The target is an octopus ATP-dependent DNA helicase, PIF1-like, possibly a single domain of it: MWKLPLLEQLPGERHIFNSIDTVFNINEAEDYPVEFLNSLTPPGLPPYSFHLKIGAPVMLFGNLDPPKLCNGTQLIIKKMMLTVFETTILTGKPSSEPVYIPRIPLIPSDMPFQYKRLQFPLKQLCNGY

The starting design is a 74-residue minibinder: DVEIFKDRLSDIKDLPDKVQRHVLRIFLRQVKKALESSENFYEEVKKIVEQYEKLLEKMGKPEYIDILREELLQ

A model of the two together, with the target as the first chain:
Amino acid sequence: MWKLPLLEQLPGERHIFNSIDTVFNINEAEDYPVEFLNSLTPPGLPPYSFHLKIGAPVMLFGNLDPPKLCNGTQLIIKKMMLTVFETTILTGKPSSEPVYIPRIPLIPSDMPFQYKRLQFPLKQLCNGY
Amino acid sequence: DVEIFKDRLSDIKDLPDKVQRHVLRIFLRQVKKALESSENFYEEVKKIVEQYEKLLEKMGKPEYIDILREELLQ
Repeated sequence: MWKLPLLEQLPGERHIFNSIDTVFNINEAEDYPVEFLNSLTPPGLPPYSFHLKIGAPVMLFGNLDPPKLCNGTQLIIKKMMLTVFETTILTGKPSSEPVYIPRIPLIPSDMPFQYKRLQFPLKQLCNGY
Repeated sequence: DVEIFKDRLSDIKDLPDKVQRHVLRIFLRQVKKALESSENFYEEVKKIVEQYEKLLEKMGKPEYIDILREELLQ
């Protein structure tokens, strides 16, 4: 069984990926400064700020390309680009073809106003096991 | 937004053509899903298609227009 490491224990440089948060209605932009949107942590959305390294294990939020890329799919970061990550499926063979995860627009449910977060739909798995 | 789409195309330009098409399809499906929350869905889709088509032509990628229309208009 492959153990999931803590992020700080992985070798290499830490990279930070901030989301782009915007309101749907531009007339509401003055009521909801971007700093406020960035501070929000709605359930089911990725964080404003991702801290990642190559080799980090992550989990997919939502269904990008079922059945292969669905909610809960576990991935290993192989290459980090500005708008897309090259990954492999955690349980895949070493020769498995890479899987590419893009930033996508995500809209939280159950909020009193609508905004979108453009971010990688991923959750870190580095916190222990 | 058109600038976000431009940045995405520039970011993936050195990847194999099949990978670029795959990434674009995933992104465009999610854009459509996000637009479905809009009160003016059809108007917003029309704007996005027109803006992205012009950008694809300007960047010398007219072959991706079929993917754009397939994902956003169907």

The site combines strands and loops. On the binder's first helix, Arg8 and Asp11 hydrogen-bond to the target loop around Thr83. Its second helix lies across target Tyr100, Pro102, Ile104, Pro105 and Ile107 and the neighbouring Leu64 and Asp65. All structures and binding effects here are computed, and none has been measured.

The model says P62E strengthens the interface with the target. Binder position 62, in the fourth helix, makes no lasting target contact as either residue, although binder Val23 gains packing on target Val84. Glutamate generally suits a helix better than proline, so the benefit may be indirect. This variant becomes the running best.

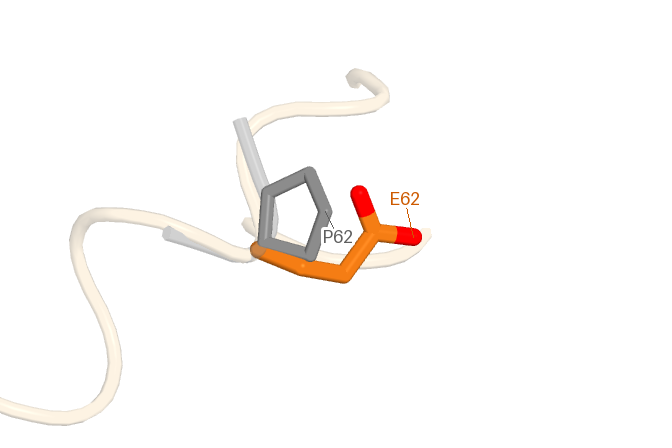
P62E, with no target residue near enough to draw; in close-ups the old side chain is gray, the new one orange and target residues blue. These views use one predicted model apiece and draw its polar contacts as dashes; the text goes by what most predictions agree on, which may be fewer bonds.

In the R8M+A34E variant, the predicted interaction with the target is preserved. Methionine lacks the hydrogen bonds that Arg8 makes to the backbone of target Thr83 and Arg103, and only grazes that patch. On the second helix, Glu34 keeps alanine's contacts with target Pro105 and Ile107, reaches Leu106 and hydrogen-bonds to the Ile107 backbone. Loss and gain may cancel, and neither swap is kept.

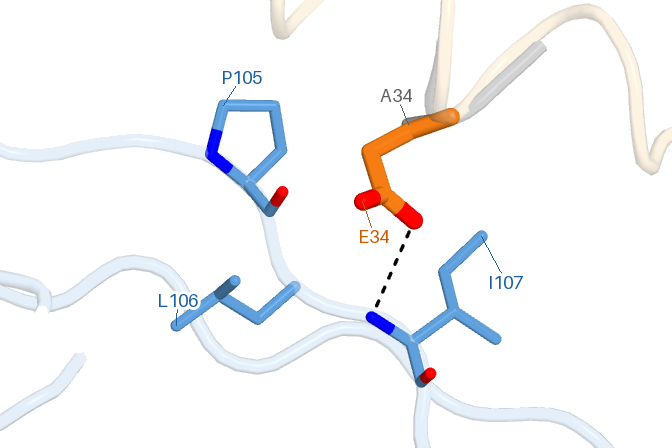
A34E beside target Pro105, Leu106 and Ile107.

Judged against the running best, the V19G+H22Y+I26M variant's predicted hold on the target is far looser. No reliable pose emerges, so only the old contacts can guide us: Val19 rests on target Tyr100, His22 brushes Asp65, and Ile26 fits against Leu64 and Pro102. Glycine removes a side chain and tends to destabilize helices, while methionine replaces a compact, branched shape with a flexible one. Any of the swaps could be responsible.

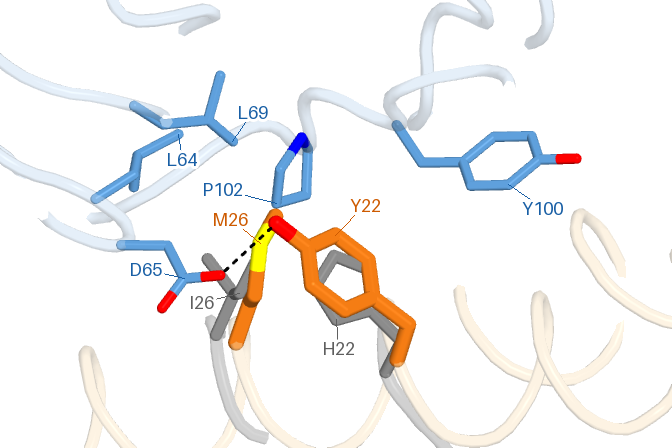
I26M and H22Y among target Leu64, Asp65, Leu69, Tyr100 and Pro102.

The binder with L28F is expected to bind about as avidly as the running best. Position 28 is on the second helix, but neither leucine nor phenylalanine steadily touches the target, so the ring presumably has little to offer. Contacts shift elsewhere, with binder Leu15 moving from target Met81 to Tyr100, but Leu28 stays.

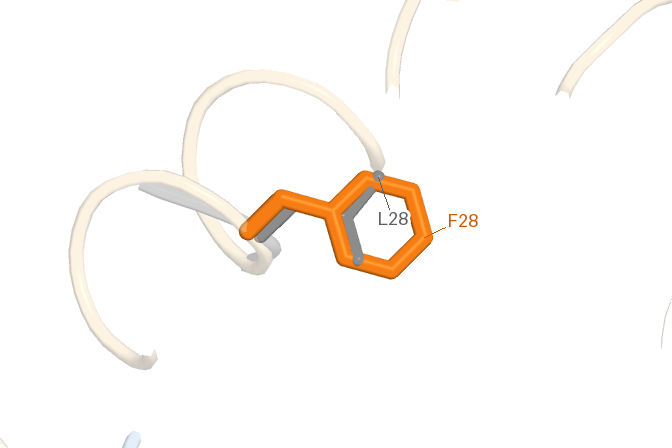
L28F, with no target residue near enough to draw.

The model says Q30Y+S38R strengthens the interface. Gln30, on the second helix, lies against target Leu64 and Ile104; tyrosine keeps both and extends to Pro105 and Leu106. A broad ring plausibly suits this nonpolar patch better than an amide does. In the following loop, Arg38 reaches target Phe24, where serine had no steady partner. Binder His22 also gains a hydrogen bond to the target's Tyr100 backbone. The swaps share the credit, and both enter the running best.

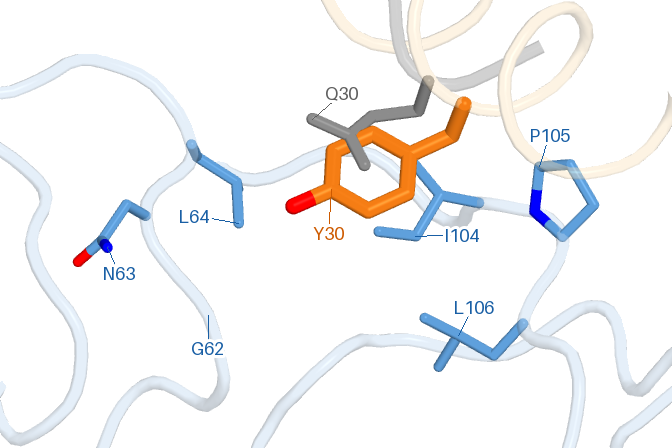
Q30Y beside target Leu64, Ile104, Pro105 and Leu106.

In the R8K+I26F+F27W variant, the predicted interaction is greatly weakened. The binder has no dependable placement. Beforehand, Arg8 hydrogen-bonds to the target's Arg103 backbone, Ile26 meets Leu64 and Pro102, and Phe27 lies on Pro105. Each swap preserves chemical class, but enlarging adjacent residues on the second helix may crowd the interface. All are discarded.

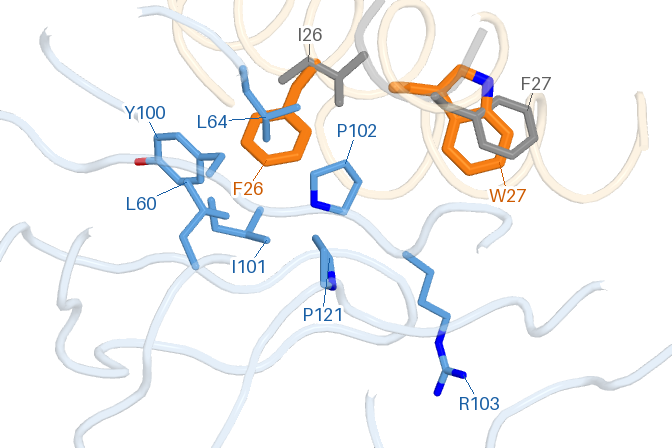
I26F and F27W near target Leu64, Tyr100, Pro102 and Arg103.

Judged against the running best, the R8I+V19S+H22T variant's modelled hold is firmer. Ile8 still packs on target Thr83, without arginine's backbone hydrogen bond. Ser19 keeps valine's contact with target Tyr100, while Thr22 gives up histidine's bond to that residue and scarcely reaches Asp65. Meanwhile, binder Asp11 and Ile12 gain contact with target Val84, and Asp7 with Leu82. Smaller side chains may let the first helix settle more favorably, despite the lost hydrogen bonds. All three swaps are carried forward.

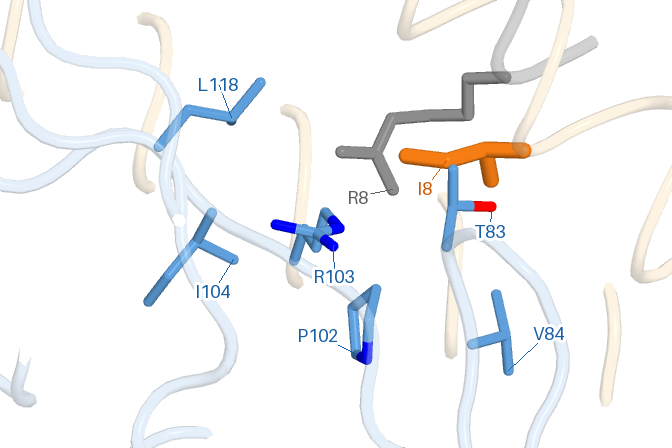
R8I near target Thr83, Val84, Pro102 and Arg103.

The binder with T22N+R29S should, by prediction, bind as avidly as the running best. On the second helix, Thr22 only skims target Asp65, and Arg29, salt-bridged to Asp65 in the starting design, now merely brushes Leu64. Neither replacement holds a contact, suggesting that these positions contribute little here. The running best stands.

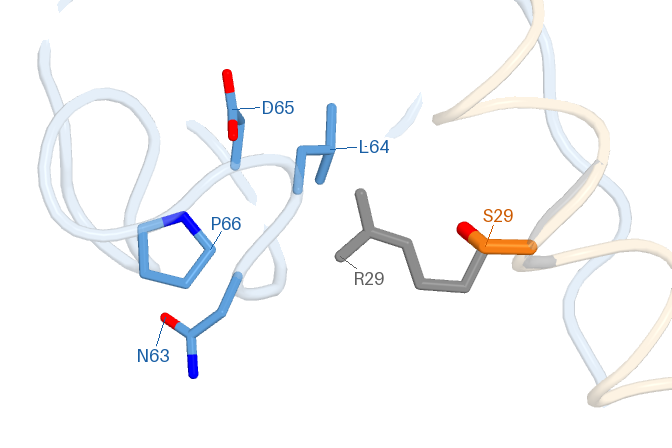
R29S near target Asn63, Leu64, Asp65 and Pro66.

The model says D11M+Y30I severely weakens the interface. It finds no convincing pose. Binder Asp11 hydrogen-bonds to the backbone of target Leu82 and Thr83 and to the Thr83 side chain, an arrangement methionine cannot reproduce. Isoleucine also covers less surface than Tyr30 does between target Leu64 and Leu106. Losing the aspartate is a plausible cause, though the effects are not separated.

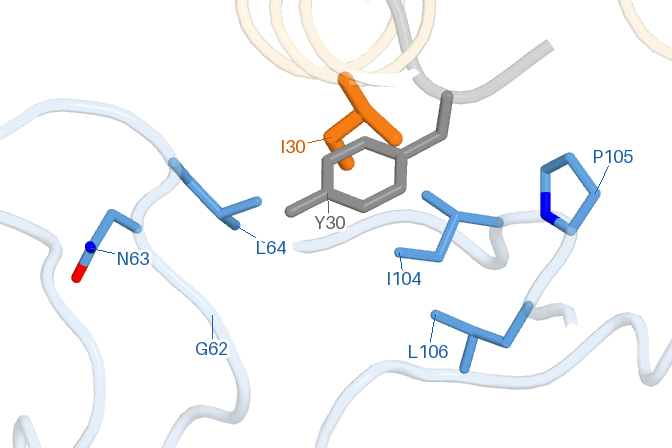
Y30I beside target Leu64, Ile104, Pro105 and Leu106.

In the D1E+S19N+Y30A variant, the computed interaction is preserved. Glu1, at the binder's previously uninvolved tip, grazes target Lys116, and Asn19 takes over serine's place on Tyr100. Ala30 retains only target Ile104 from tyrosine's patch. Elsewhere, binder Phe27 gains Ile104 and Arg29 regains its salt bridge to Asp65, perhaps compensating. The ring at 30 therefore looks dispensable, which points more suspicion at D11M in the previous variant. Nothing is adopted.

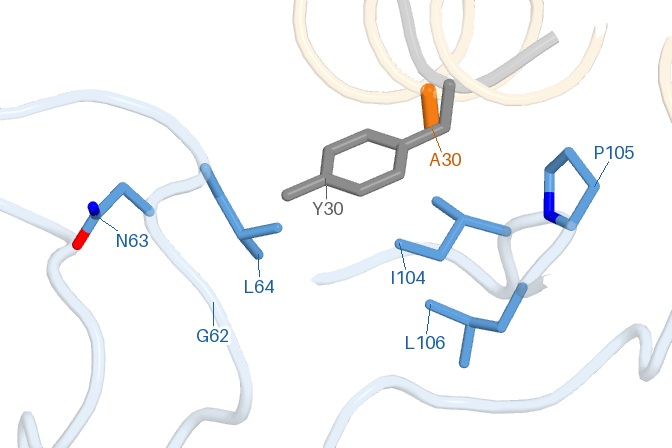
Y30A beside target Leu64, Ile104, Pro105 and Leu106.

Judged against the running best, the I12Y+I26K+A34M variant's predicted hold is looser. Tyr12 stays on target Val84, and Met34 adds Phe24 and Lys116 to alanine's partners. Lys26, however, leaves target Leu64 and Pro102 to form a salt bridge with Asp65. An exposed charge pair competes with water and may not repay the lost hydrophobic packing, although the other swaps could contribute. Ile26 remains.

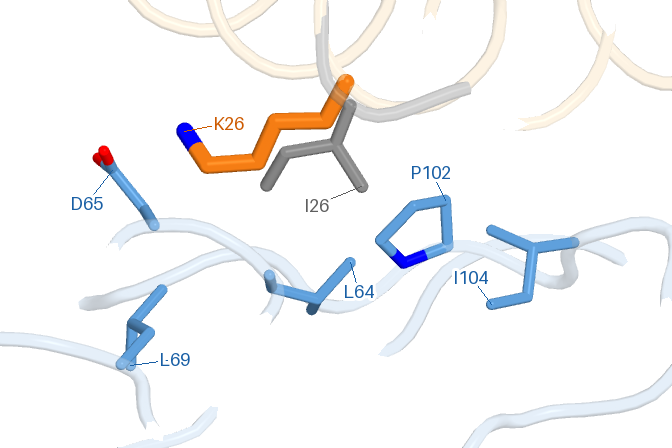
I26K among target Leu64, Asp65, Pro102 and Ile104.

The binder with F27R+R29Y+R38Q is predicted to bind far less avidly than the running best. Phe27 packs on target Pro105, whereas arginine only glances off it and its neighbours, and binder Tyr30 loses target Leu106. Tyr29 finds no steady partner, and Gln38 meets target Phe24 more closely than arginine did. The likeliest cost is putting a flexible, charged side chain where a ring met nonpolar surface.

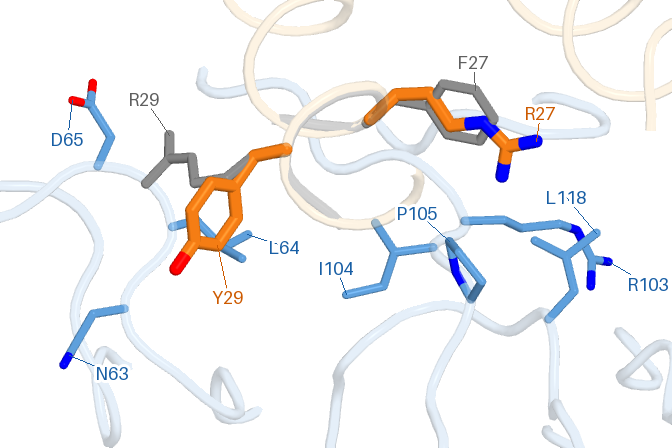
F27R and R29Y near target Leu64, Asp65, Ile104 and Pro105.

The model says D7Y+F27L+V31F sharply weakens the interface. Tyr7, on the first helix, keeps aspartate's contact with target Leu82, and Phe31 keeps valine's with Pro105. Leu27 loses target Pro105 and hardly touches Arg103. Hydrophobicity alone may be insufficient at 27, where a flat ring can lie against proline, though added bulk at 7 or 31 could also hurt. Phe27 stays.

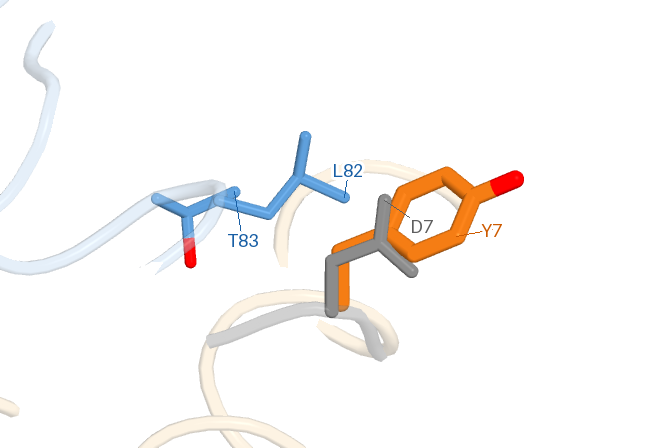
D7Y beside target Leu82 and Thr83.

In the L15V+I26V+Y30L variant, the predicted interaction is much weaker. No trustworthy pose is found. Each swap shrinks a contacting side chain: Leu15, in the loop after the first helix, on target Tyr100; Ile26 on Leu64 and Pro102; and Tyr30 on the adjoining patch. Since alanine was tolerated at 30, lost bulk there seems an incomplete explanation, and trimming several contacts together may be the problem.

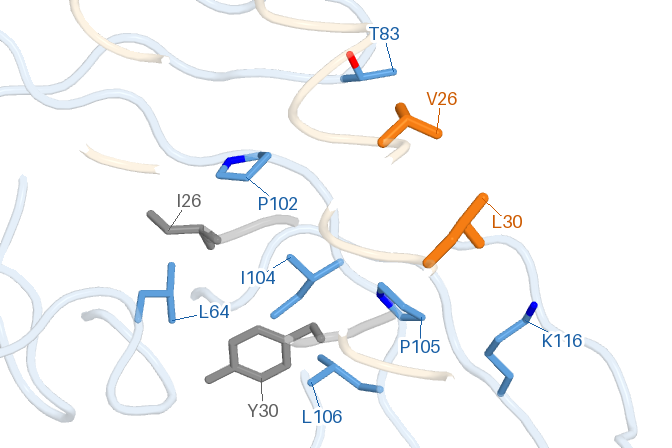
Y30L and I26V, laid onto the earlier design's pose, near target Leu64, Pro102, Ile104 and Pro105.

Judged against the running best, the D7N+L15F+A34S variant's modelled hold is neither firmer nor looser. Asn7 still meets target Leu82, and Ser34 still meets Pro105 and Ile107. Phe15 spreads from target Tyr100 onto Met81 and Val84, but binder Ile12 loses Val84. The ring may simply take over its neighbour's packing, and the running best is unchanged.

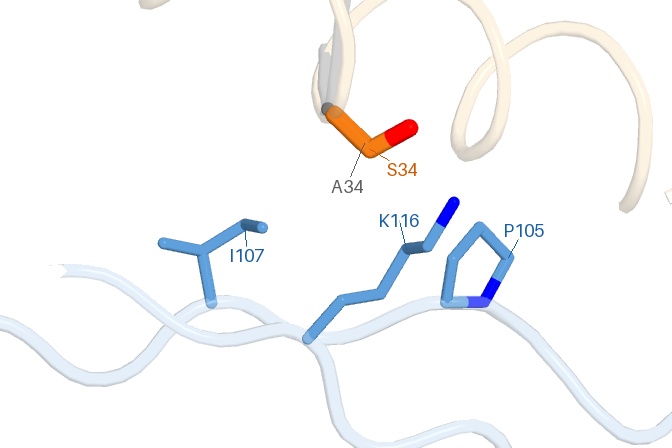
A34S near target Pro105, Ile107 and Lys116.

The binder with L15F+Y30H+R38E is expected to bind as avidly as the running best. Phe15 again gains target Met81 and Val84 as binder Ile12 loses Val84. His30 keeps target Leu64 and Ile104 and hydrogen-bonds to the Leu64 backbone, but gives up Pro105 and Leu106. Glu38, like arginine, only brushes target Phe24. Binder Phe27 slips off target Pro105, while salt bridges join binder Asp1 to Lys116 and binder Arg29 to Asp65. These exchanges apparently balance, and none is kept.

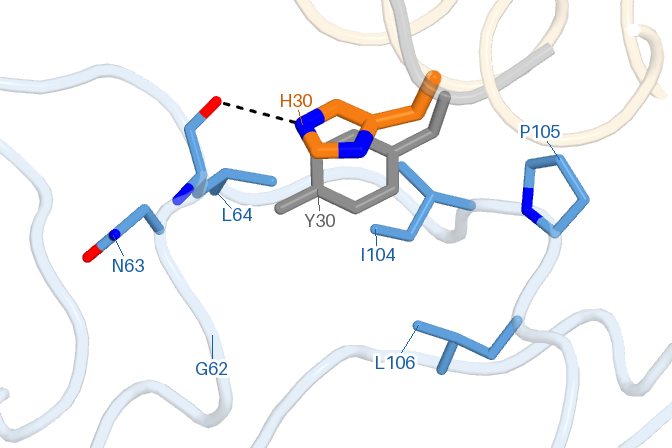
Y30H beside target Leu64, Ile104, Pro105 and Leu106.

The best design overall carries R8I+V19S+H22T+Q30Y+S38R+P62E, has a confidently modelled interface and is predicted to bind far better than the start: DVEIFKDILSDIKDLPDKSQRTVLRIFLRYVKKALESRENFYEEVKKIVEQYEKLLEKMGKEEYIDILREELLQ

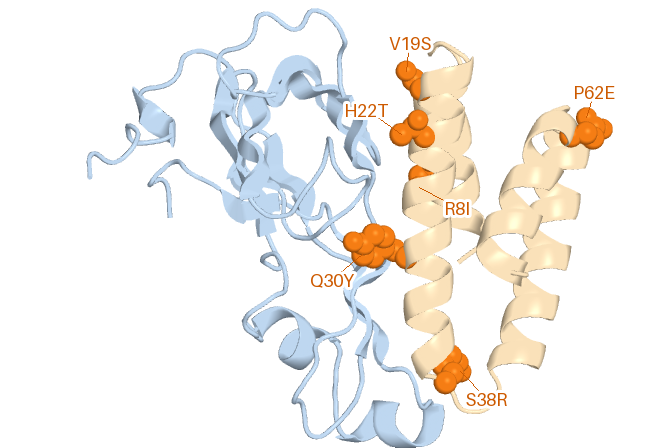
The final complex, with the target pale blue, the binder pale orange and side chains that differ from the start as orange spheres.

The predictions favor a polar anchor alongside well-fitted nonpolar packing. On the binder's first helix, keep Asp11 to hydrogen-bond with the target's Leu82 and Thr83 loop, with Ile8 and Ile12 packing nearby. On the second, keep Ile26 against target Leu64 and Pro102, and Phe27 against Pro105. Every variant altering 11, 26 or 27 fares worse, though always with other swaps present.

Tyrosine is favored at binder position 30, over target Leu64 and Ile104 through Leu106, but histidine and alanine are tolerated in combination. Target Tyr100 accepts leucine or phenylalanine at binder 15 and small polar residues at 19. Binder positions 22, 29, 34 and 38 allow some variety, and glutamate is preferred to proline at 62, away from the interface.

The predictions argue against removing the Asp11 anchor, putting charge at 26 or 27, or resizing those two residues even conservatively. A new salt bridge or a wider reach does not by itself improve modelled binding, particularly if it displaces existing packing.